Substitutions in an antibody Fv modelled against an HPr domain-containing protein

The chosen site on this HPr domain-containing protein from Lachnospiraceae posed a problem of mixed chemistry. Aspartates, basic side chains, aromatic rings and leucines lay close together, so a binder had to cover nonpolar surface while supplying partners for the polar groups it shielded from water. All structures and binding changes described here were computed by prediction, and none was measured.

Target sequence: MGVKVLLDSVEKVRDFIDITRSAPYDIDLISGRNTYLDAKSLLGVLSCDCRKPLLLDVHAELEERAEFMSRIEKYVVA

Starting Fv: VH: QVQLQQSGAELMKPGASVKISCKATGYTFTNYKMAWVKQRPGHGLEWIGEIYPRRGYVNYNEKFKGKATFTADTSSNTAYMQLSSLTSEDSAVYYCARRSRSTSALEYWGQGTTLTVSS VL: DIQMTQTTSSLSASLGDRVTISCRASQDVYSSVNWYQQKPDGTVKLLIYYAKDLQSGVPSRFSGSGSGTDYSLTISNLEQEDIATYFCQQSDLLPYTFGGGTKLEIK

In silico complex, binder last:
């Protein structure tokens, strides 16, 4: 079950990247079938249509995933 | 010990297809993305793209869309790159490389597979 | 695509020298720059990631620096085993791209 985030400003993208780059695991943003954006890539995330929510895929075990999700809660959308 | 063992050198004719393998040992294959890199003399290194074996996610360099196709067999811990419609421009050494989970760097590289396409 | 430029294609130096290899990106890559060593036999190793962080197992005589568009790799106390070609790579924007390489020779 995927979680969606909204990163609809350059400031939000920069703050989000500060969090993702600190993680010792891969984090992807899904923008289509079988393709992905590296959530640690500032230019990559800025190149997407950030006015729309992006599906988040955190490649971590339950404890680390829960910690990460708490840090990015303010970007999460229903 | 992380090891990426690539299939052997290939001599192919124009128009054919070839499939290069990259067998991974010493780590959990599905946890890491695998990149493919092309090296021709005088052209340096080119990133072809990558595959995430757990999800089947792929990213291709646009230059290689339609030329390269990535697959992964999680039961044999082997990544594959197929090159279609071969031309002399495809003659190169091809590397697989395991991408870091924490960075985008290519941490471990295979030994390379030499492909020669001769008319 | 982001172009990575290594203007020096080959470099000759003496054992024990300090050598600096430069790399310029066509736009800011926010320190997402990696450095690789390719030995004459084709073996490739990661040296530096995120512009300045040393990969595990790499000798401390290797170091990286830079920000924005200008990055460099420094090899202090040059050794015979450092004969290789060195490539920078940006990994912030797809497609990831490499510099043209700098071949290091020991005179």
């Amino acid at each position: 079950m995927g979680v969606k985030v909204l990163l609809d400003s350059v400031e939000k993208v920069r703050d989000f990247i500060d969090i993702t780059r600190s993680a010792p695991y891969d984090i992807d943003l899904i923008s289509g079938r079988n393709t992905y954006l590296d959530a640690k890539s500032l230019l990559g995330v800025l190149s997407c249509d950030c006015r729309k929510p992006l599906l988040l895929d955190v490649h971590a075990e339950l404890e680390e995933r829960a910690e990460f999700m708490s840090r990015i809660e303010k970007y999460v959308v229903a | 010990q992380v090891q990426l063992q690539q299939s052997g050198a290939e001599l192919m004719k124009p128009g054919a297809s070839v499939k290069i393998s990259c067998k991974a040992t010493g780590y959990t294959f599905t946890n890491y993305k695998m990149a493919w890199v092309k090296q021709r003399p005088g052209h340096g290194l080119e990133w072809i793209g990558e595959i995430y074996p757990r999800r089947g996610y792929v990213n291709y360099n646009e230059k290689f869309k339609g030329k390269a196709t990535f697959t992964a067999d999680t039961s044999s811990n082997t990544a594959y790159m197929q090159l279609s419609s071969l031309t002399s421009e495809d003659s190169a050494v091809y590397y697989c490389a395991r991408r870091s989970r924490s960075t985008s760097a290519l941490e471990y590289w295979g030994q390379g597979t030499t492909l020669t396409v001769s008319s | 695509d982001i172009q990575m430029t290594q203007t020096t294609s080959s470099l000759s130096a003496s054992l024990g020298d300090r050598v600096t290899i430069s790399c310029r990106a066509s736009q800011d890559v926010y320190s997402s720059v990696n450095w690789y060593q390719q030995k004459p036999d084709g073996t490739v190793k990661l040296l530096i990631y995120y512009a300045k962080d040393l990969q595990s197992g790499v000798p401390s005589r290797f170091s990286g620096s830079g920000s924005g568009t200008d990055y460099s790799l420094t090899i202090s106390n040059l050794e015979q085993e450092d004969i290789a070609t060195y490539f920078c790579q940006q990994s912030d924007l797809l497609p990831y791209t490499f510099g043209g390489g700098t071949k290091l020779e020991i005179k």

Residues were numbered sequentially along each chain, without an antibody numbering scheme. In the starting model, heavy-chain K33, R55 and R99 formed salt bridges with target D28, D57 and D38, respectively, while the light chain met target R21 and the S41–L43 stretch. Each variant was built on and compared with the best design so far, called the incumbent.

Round 1. Heavy-chain V58A, in CDR-H2, left predicted affinity about the same. The valine had formed a backbone-to-backbone hydrogen bond with target N34, whereas the alanine only grazed target N34, T35 and Y36. Heavy-chain Y57 also lost its hydrogen bond to target D57. Neither bond appeared decisive here, and the starting design remained the incumbent.

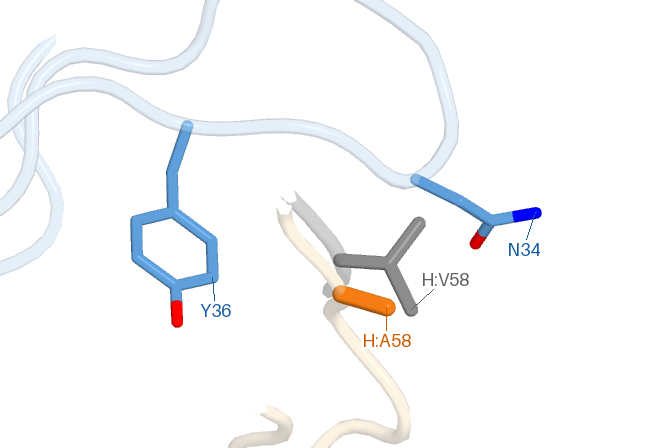
Heavy-chain V58A is shown near target N34 and Y36, with the old side chain in gray, the new one in orange and target residues in blue. In every panel, a dashed line is a polar contact in that particular model; a bond that most other predictions lack is treated as absent in the text.

Round 2. With heavy-chain R55Y, also in CDR-H2, predicted binding was much stronger. The arginine's salt bridge with target D57 gave way to a tyrosine that packed against target H59 and hydrogen-bonded to it. Nearby, heavy-chain Y52 moved its hydrogen bond from target H59 to D26 and packed there too. Closer contact with the histidine, together with this rearrangement, plausibly outweighed the lost ion pair. The variant became the incumbent.

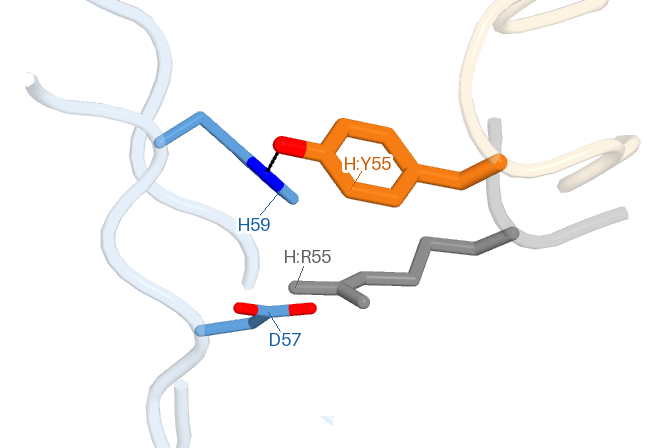
Heavy-chain R55Y is shown with target D57 and H59.

Round 3. Heavy-chain V58I with light-chain D92E scored above the incumbent. Position 58 stayed marginal to the interface. In CDR-L3, the glutamate preserved the aspartate's salt bridge with target R21 and its hydrogen bonds to the backbone of target L42 and L43. It added hydrogen bonds to target S41 but gave up packing on L42 and a backbone bond with G44, and light-chain Y50 came off target R21. A carboxylate suits backbone amides at the start of a helix, and the longer reach may have helped, although neither substitution was tested alone. Both were carried forward.

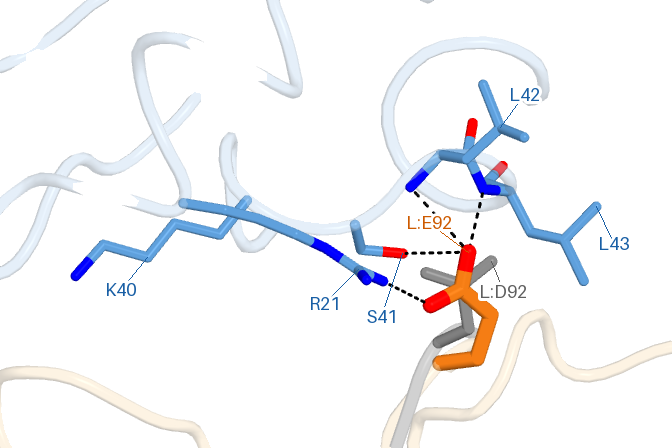
Light-chain D92E is shown with target R21, K40, S41, L42 and L43.

Round 4. The reversion heavy-chain Y55R lowered predicted affinity. The arginine recovered the salt bridge with target D57 and touched target M1, but lacked the tyrosine's packing and hydrogen bond at target H59. Heavy-chain Y52 swung back from target D26 to H59. This mirrored round 2 and suggested that, in these surroundings, the ion pair could not replace contact with the histidine. Tyrosine was retained.

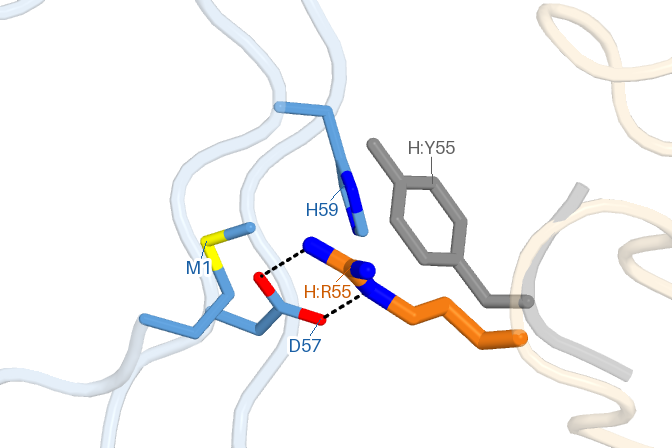
Heavy-chain Y55R is shown with target M1, D57 and H59.

Round 5. Heavy-chain S100V with light-chain D28N was computed to be strongly unfavorable. Before and after, these CDR-H3 and CDR-L1 positions only skimmed target D26 and L43, respectively, so their own contacts did not explain the result. Elsewhere, heavy-chain Y52 lost target D26 and heavy-chain R101 lost its backbone bond to target K40, while heavy-chain K33 and E50 gained contacts with target Y36. A branched valine might have disturbed CDR-H3, but its effect could not be separated from that of removing the light-chain charge. The pair was discarded.

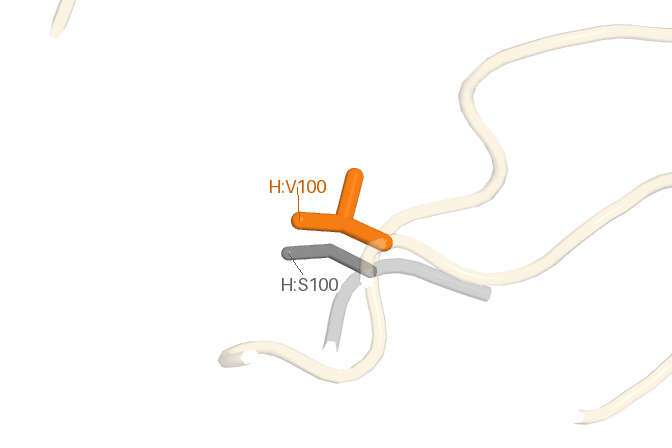
Heavy-chain S100V is shown, with no target residue close enough to be drawn.

Round 6. Predicted binding was weaker for heavy-chain Y57P with light-chain Y30F. The CDR-H2 tyrosine had lain against target Y36, D57 and H59 and hydrogen-bonded to D57; proline merely brushed target N34. Heavy-chain Y55 also lost its hydrogen bond to target H59. In CDR-L1, phenylalanine kept the packing on target L42 and L43 and added a backbone bond to target R21. The contacts therefore pointed to the proline as the likelier cause, and neither substitution was adopted.

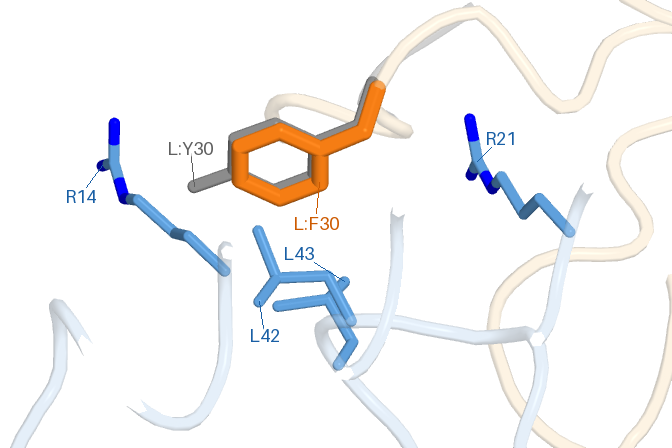
Light-chain Y30F is shown with target R14, R21, L42 and L43.

Round 7. Heavy-chain K33R, in CDR-H1, scored below the incumbent. Lysine had paired with target D28, and arginine bridged both D26 and D28, but the salt bridge between light-chain E92 and target R21 disappeared. The bulkier guanidinium group may have shifted how the Fv sat. An extra local ion pair was evidently no guarantee of a gain, and lysine stayed.

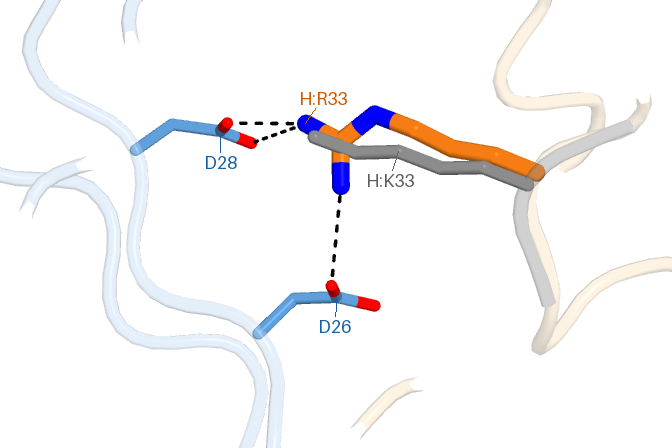
Heavy-chain K33R is shown with target D26 and D28.

Round 8. For heavy-chain Y55F/Y57F/S104A, predicted affinity was far lower. Heavy-chain F55 still packed on target H59 but could not hydrogen-bond to it. Heavy-chain F57 packed on target N34 and Y36, having lost D57 and H59, and heavy-chain Y52 again left target D26. Position 104 in CDR-H3 remained at the fringe of target D38. Removing both tyrosine hydroxyls probably left the rings less suited to this polar patch, though the individual costs were unresolved. The incumbent was unchanged.

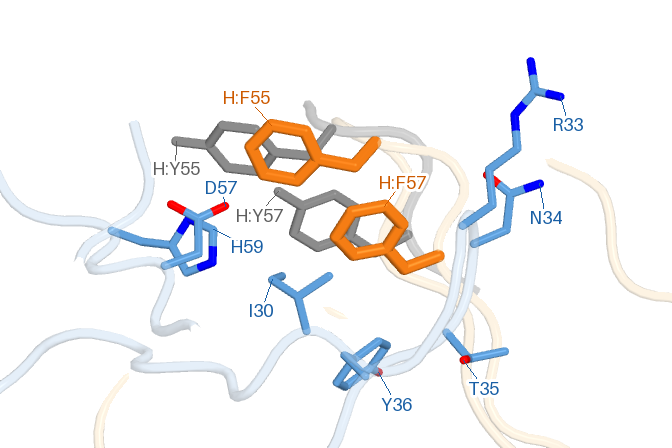
Heavy-chain Y57F and Y55F are shown with target residues including N34, Y36, D57 and H59.

Round 9. Heavy-chain Y57R/N59G/R101Y scored far below the incumbent. The complex could not be modelled reliably, so no new contacts could be assigned. Besides the contacts of heavy-chain Y57, the changes put at risk the bond from heavy-chain N59 to the backbone of target Y36. They also replaced R101 in CDR-H3, which had packed on target Y25 and D26 and hydrogen-bonded with K40 and the H59 backbone. Altering these anchors together was probably too disruptive, and the variant was dropped.

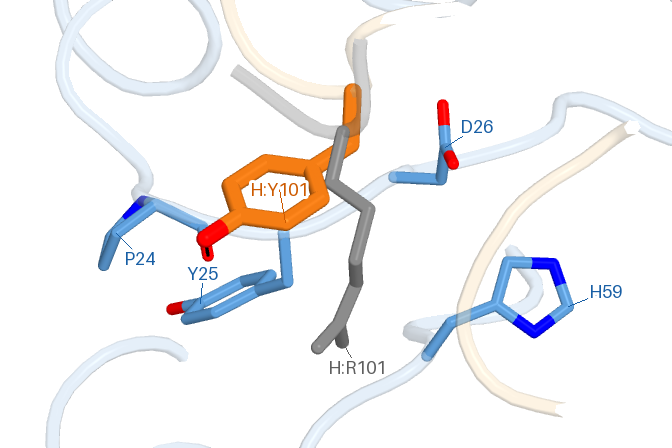
Heavy-chain R101Y is shown with target P24, Y25, D26 and H59.

Round 10. Heavy-chain Y57S alone weakened predicted binding. Serine made no persistent contact with the target, where tyrosine had spanned target Y36, D57 and H59. A hydroxyl on so short a side chain apparently could neither reach the aspartate nor replace the ring's packing. This isolated the value of the tyrosine, which was kept.

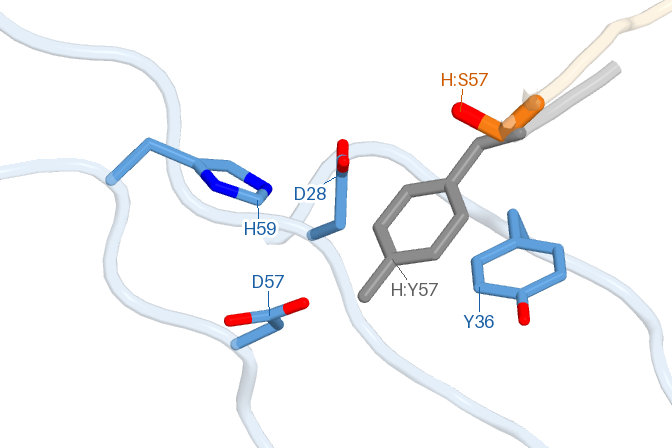
Heavy-chain Y57S is shown with target D28, Y36, D57 and H59.

Round 11. Heavy-chain Y57H with light-chain E92W gave much lower predicted affinity. Again, no trustworthy binding arrangement emerged. Tryptophan could not reproduce the glutamate's charge pairing with target R21 or accept hydrogen bonds from the target L42–L43 backbone, and histidine had less reach than tyrosine. Either change could have contributed, and both were set aside.

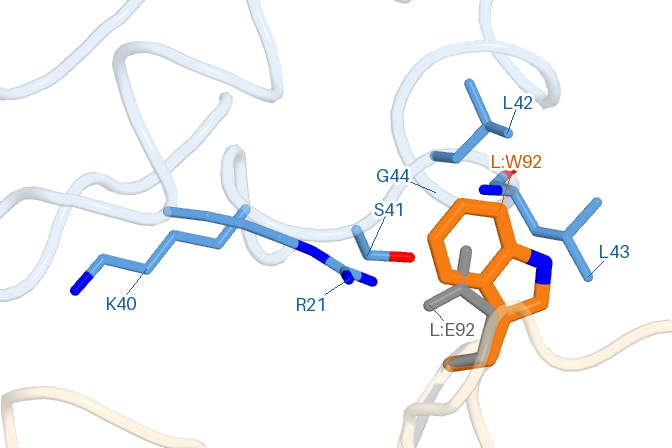
Light-chain E92W, laid onto the earlier design's pose, is shown with target R21 and K40 through G44.

Round 12. Heavy-chain Y52F/Y55R with light-chain Y30F was computed to be favorable. Heavy-chain F52 kept its packing on target H59 and gave up D26. Heavy-chain R55 lost the tyrosine's hydrogen bond but, unlike in round 4, both packed on target H59 and paired with D57. Light-chain F30 still covered target L42 and L43, and heavy-chain R101 moved a hydrogen bond from the backbone of target H59 to that of P24. Removing the hydroxyl at heavy-chain position 52 may have let the arginine engage both partners, although no variant tested this separately. All three substitutions entered the incumbent.

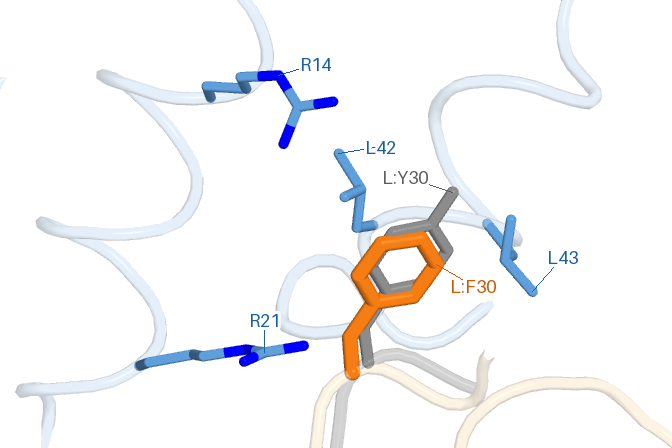
Light-chain Y30F is shown with target R14, R21, L42 and L43.

Round 13. With heavy-chain S102T and light-chain F30Q, predicted affinity fell. The CDR-H3 serine's backbone bond to target K40 was lost, the threonine making only glancing contacts. Glutamine touched target L42 but no longer L43, and light-chain E92 lost its salt bridge with target R21. A polar amide was probably a poorer cover for the leucines, and the added methyl may have displaced the loop. Neither change was kept.

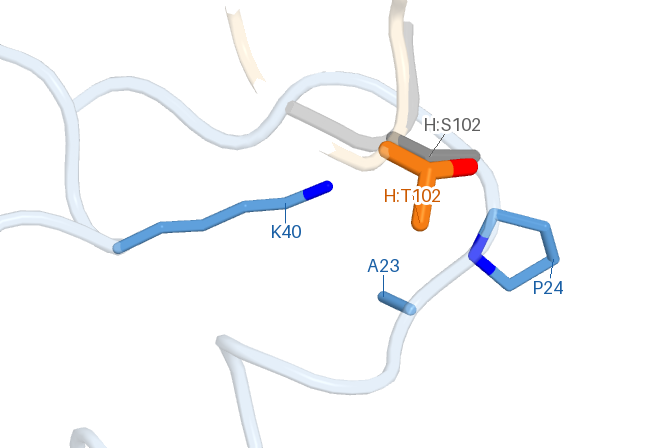
Heavy-chain S102T is shown with target A23, P24 and K40.

Round 14. Predicted binding was much weaker after heavy-chain R55H/Y57N. The histidine scarcely reached target D57 and H59, both of which the arginine had engaged. The asparagine retained packing on target Y36 but lost the tyrosine's contacts with D28 and D57. New contacts from heavy-chain K33 and E50 did not compensate. The shorter side chains likely left target D57 without a good partner, and the incumbent stood.

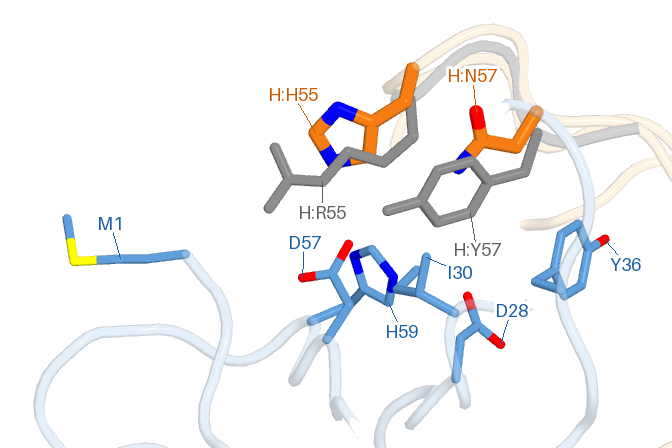
Heavy-chain Y57N and R55H are shown with target residues including D28, Y36, D57 and H59.

Round 15. Heavy-chain E50Q/T103S raised predicted affinity. Neither position, in CDR-H2 and CDR-H3 respectively, touched the target consistently before or after. Heavy-chain R101 lost its bond to the target P24 backbone and light-chain E92 its salt bridge with target R21, so the contacts did not account for the gain. Removing a negative charge facing an aspartate-rich surface was one possible explanation. Both substitutions were kept.

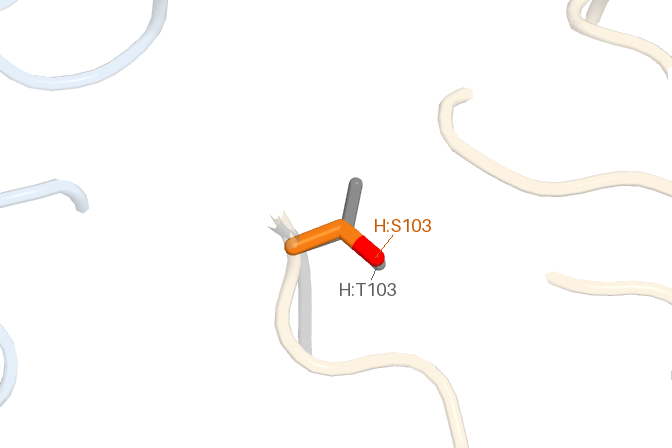
Heavy-chain T103S is shown, with no target residue close enough to be drawn.

The round 15 variant was the best overall, with a confidently modelled interface and far higher predicted affinity than the start. It carried heavy-chain E50Q/Y52F/V58I/T103S and light-chain Y30F/D92E, with heavy-chain position 55 back at its original arginine.

Final Fv: VH: QVQLQQSGAELMKPGASVKISCKATGYTFTNYKMAWVKQRPGHGLEWIGQIFPRRGYINYNEKFKGKATFTADTSSNTAYMQLSSLTSEDSAVYYCARRSRSSSALEYWGQGTTLTVSS VL: DIQMTQTTSSLSASLGDRVTISCRASQDVFSSVNWYQQKPDGTVKLLIYYAKDLQSGVPSRFSGSGSGTDYSLTISNLEQEDIATYFCQQSELLPYTFGGGTKLEIK

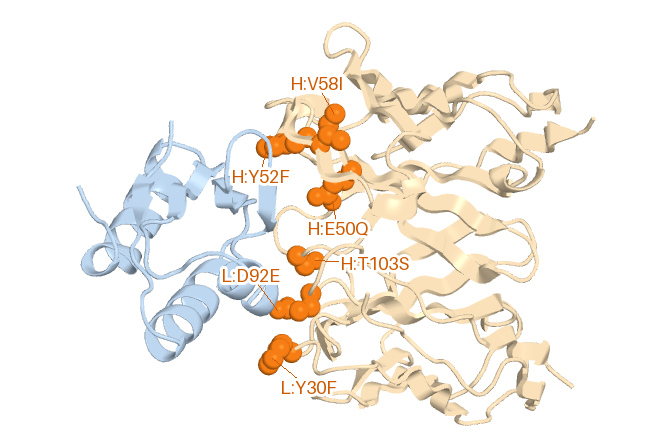
The whole final complex is shown with the target in pale blue, the binder in pale orange and side chains that differ from the start as orange spheres.

The predictions favored a heavy chain that met the target's aspartates with basic side chains: K33 at target D28, R55 at D57 and R99 at D38. They favored tyrosine at heavy-chain position 57, across target Y36 and D57, since every variant replacing it scored lower, though only serine was tested alone. Target H59 was best served by packing from heavy-chain positions 52 and 55, with tyrosine preferred at 55 beside Y52 and arginine succeeding in the combination containing F52. Heavy-chain N59, R101 and S102 supplied hydrogen bonds involving the backbone at target Y36 and K40.

On the light chain, the predictions favored an aromatic ring at position 30 over the target's leucines, assisted by L93, and a carboxylate at position 92 against target S41–L43. That carboxylate's hydrogen bonds persisted in the final model even though its salt bridge with target R21 did not. The models argued against arginine at heavy-chain position 33 and a short side chain at 57. With less certainty, because the changes came in combination, they also disfavored branched residues at heavy-chain positions 100 and 102, a polar amide at light-chain position 30 and a bulky aromatic at light-chain position 92.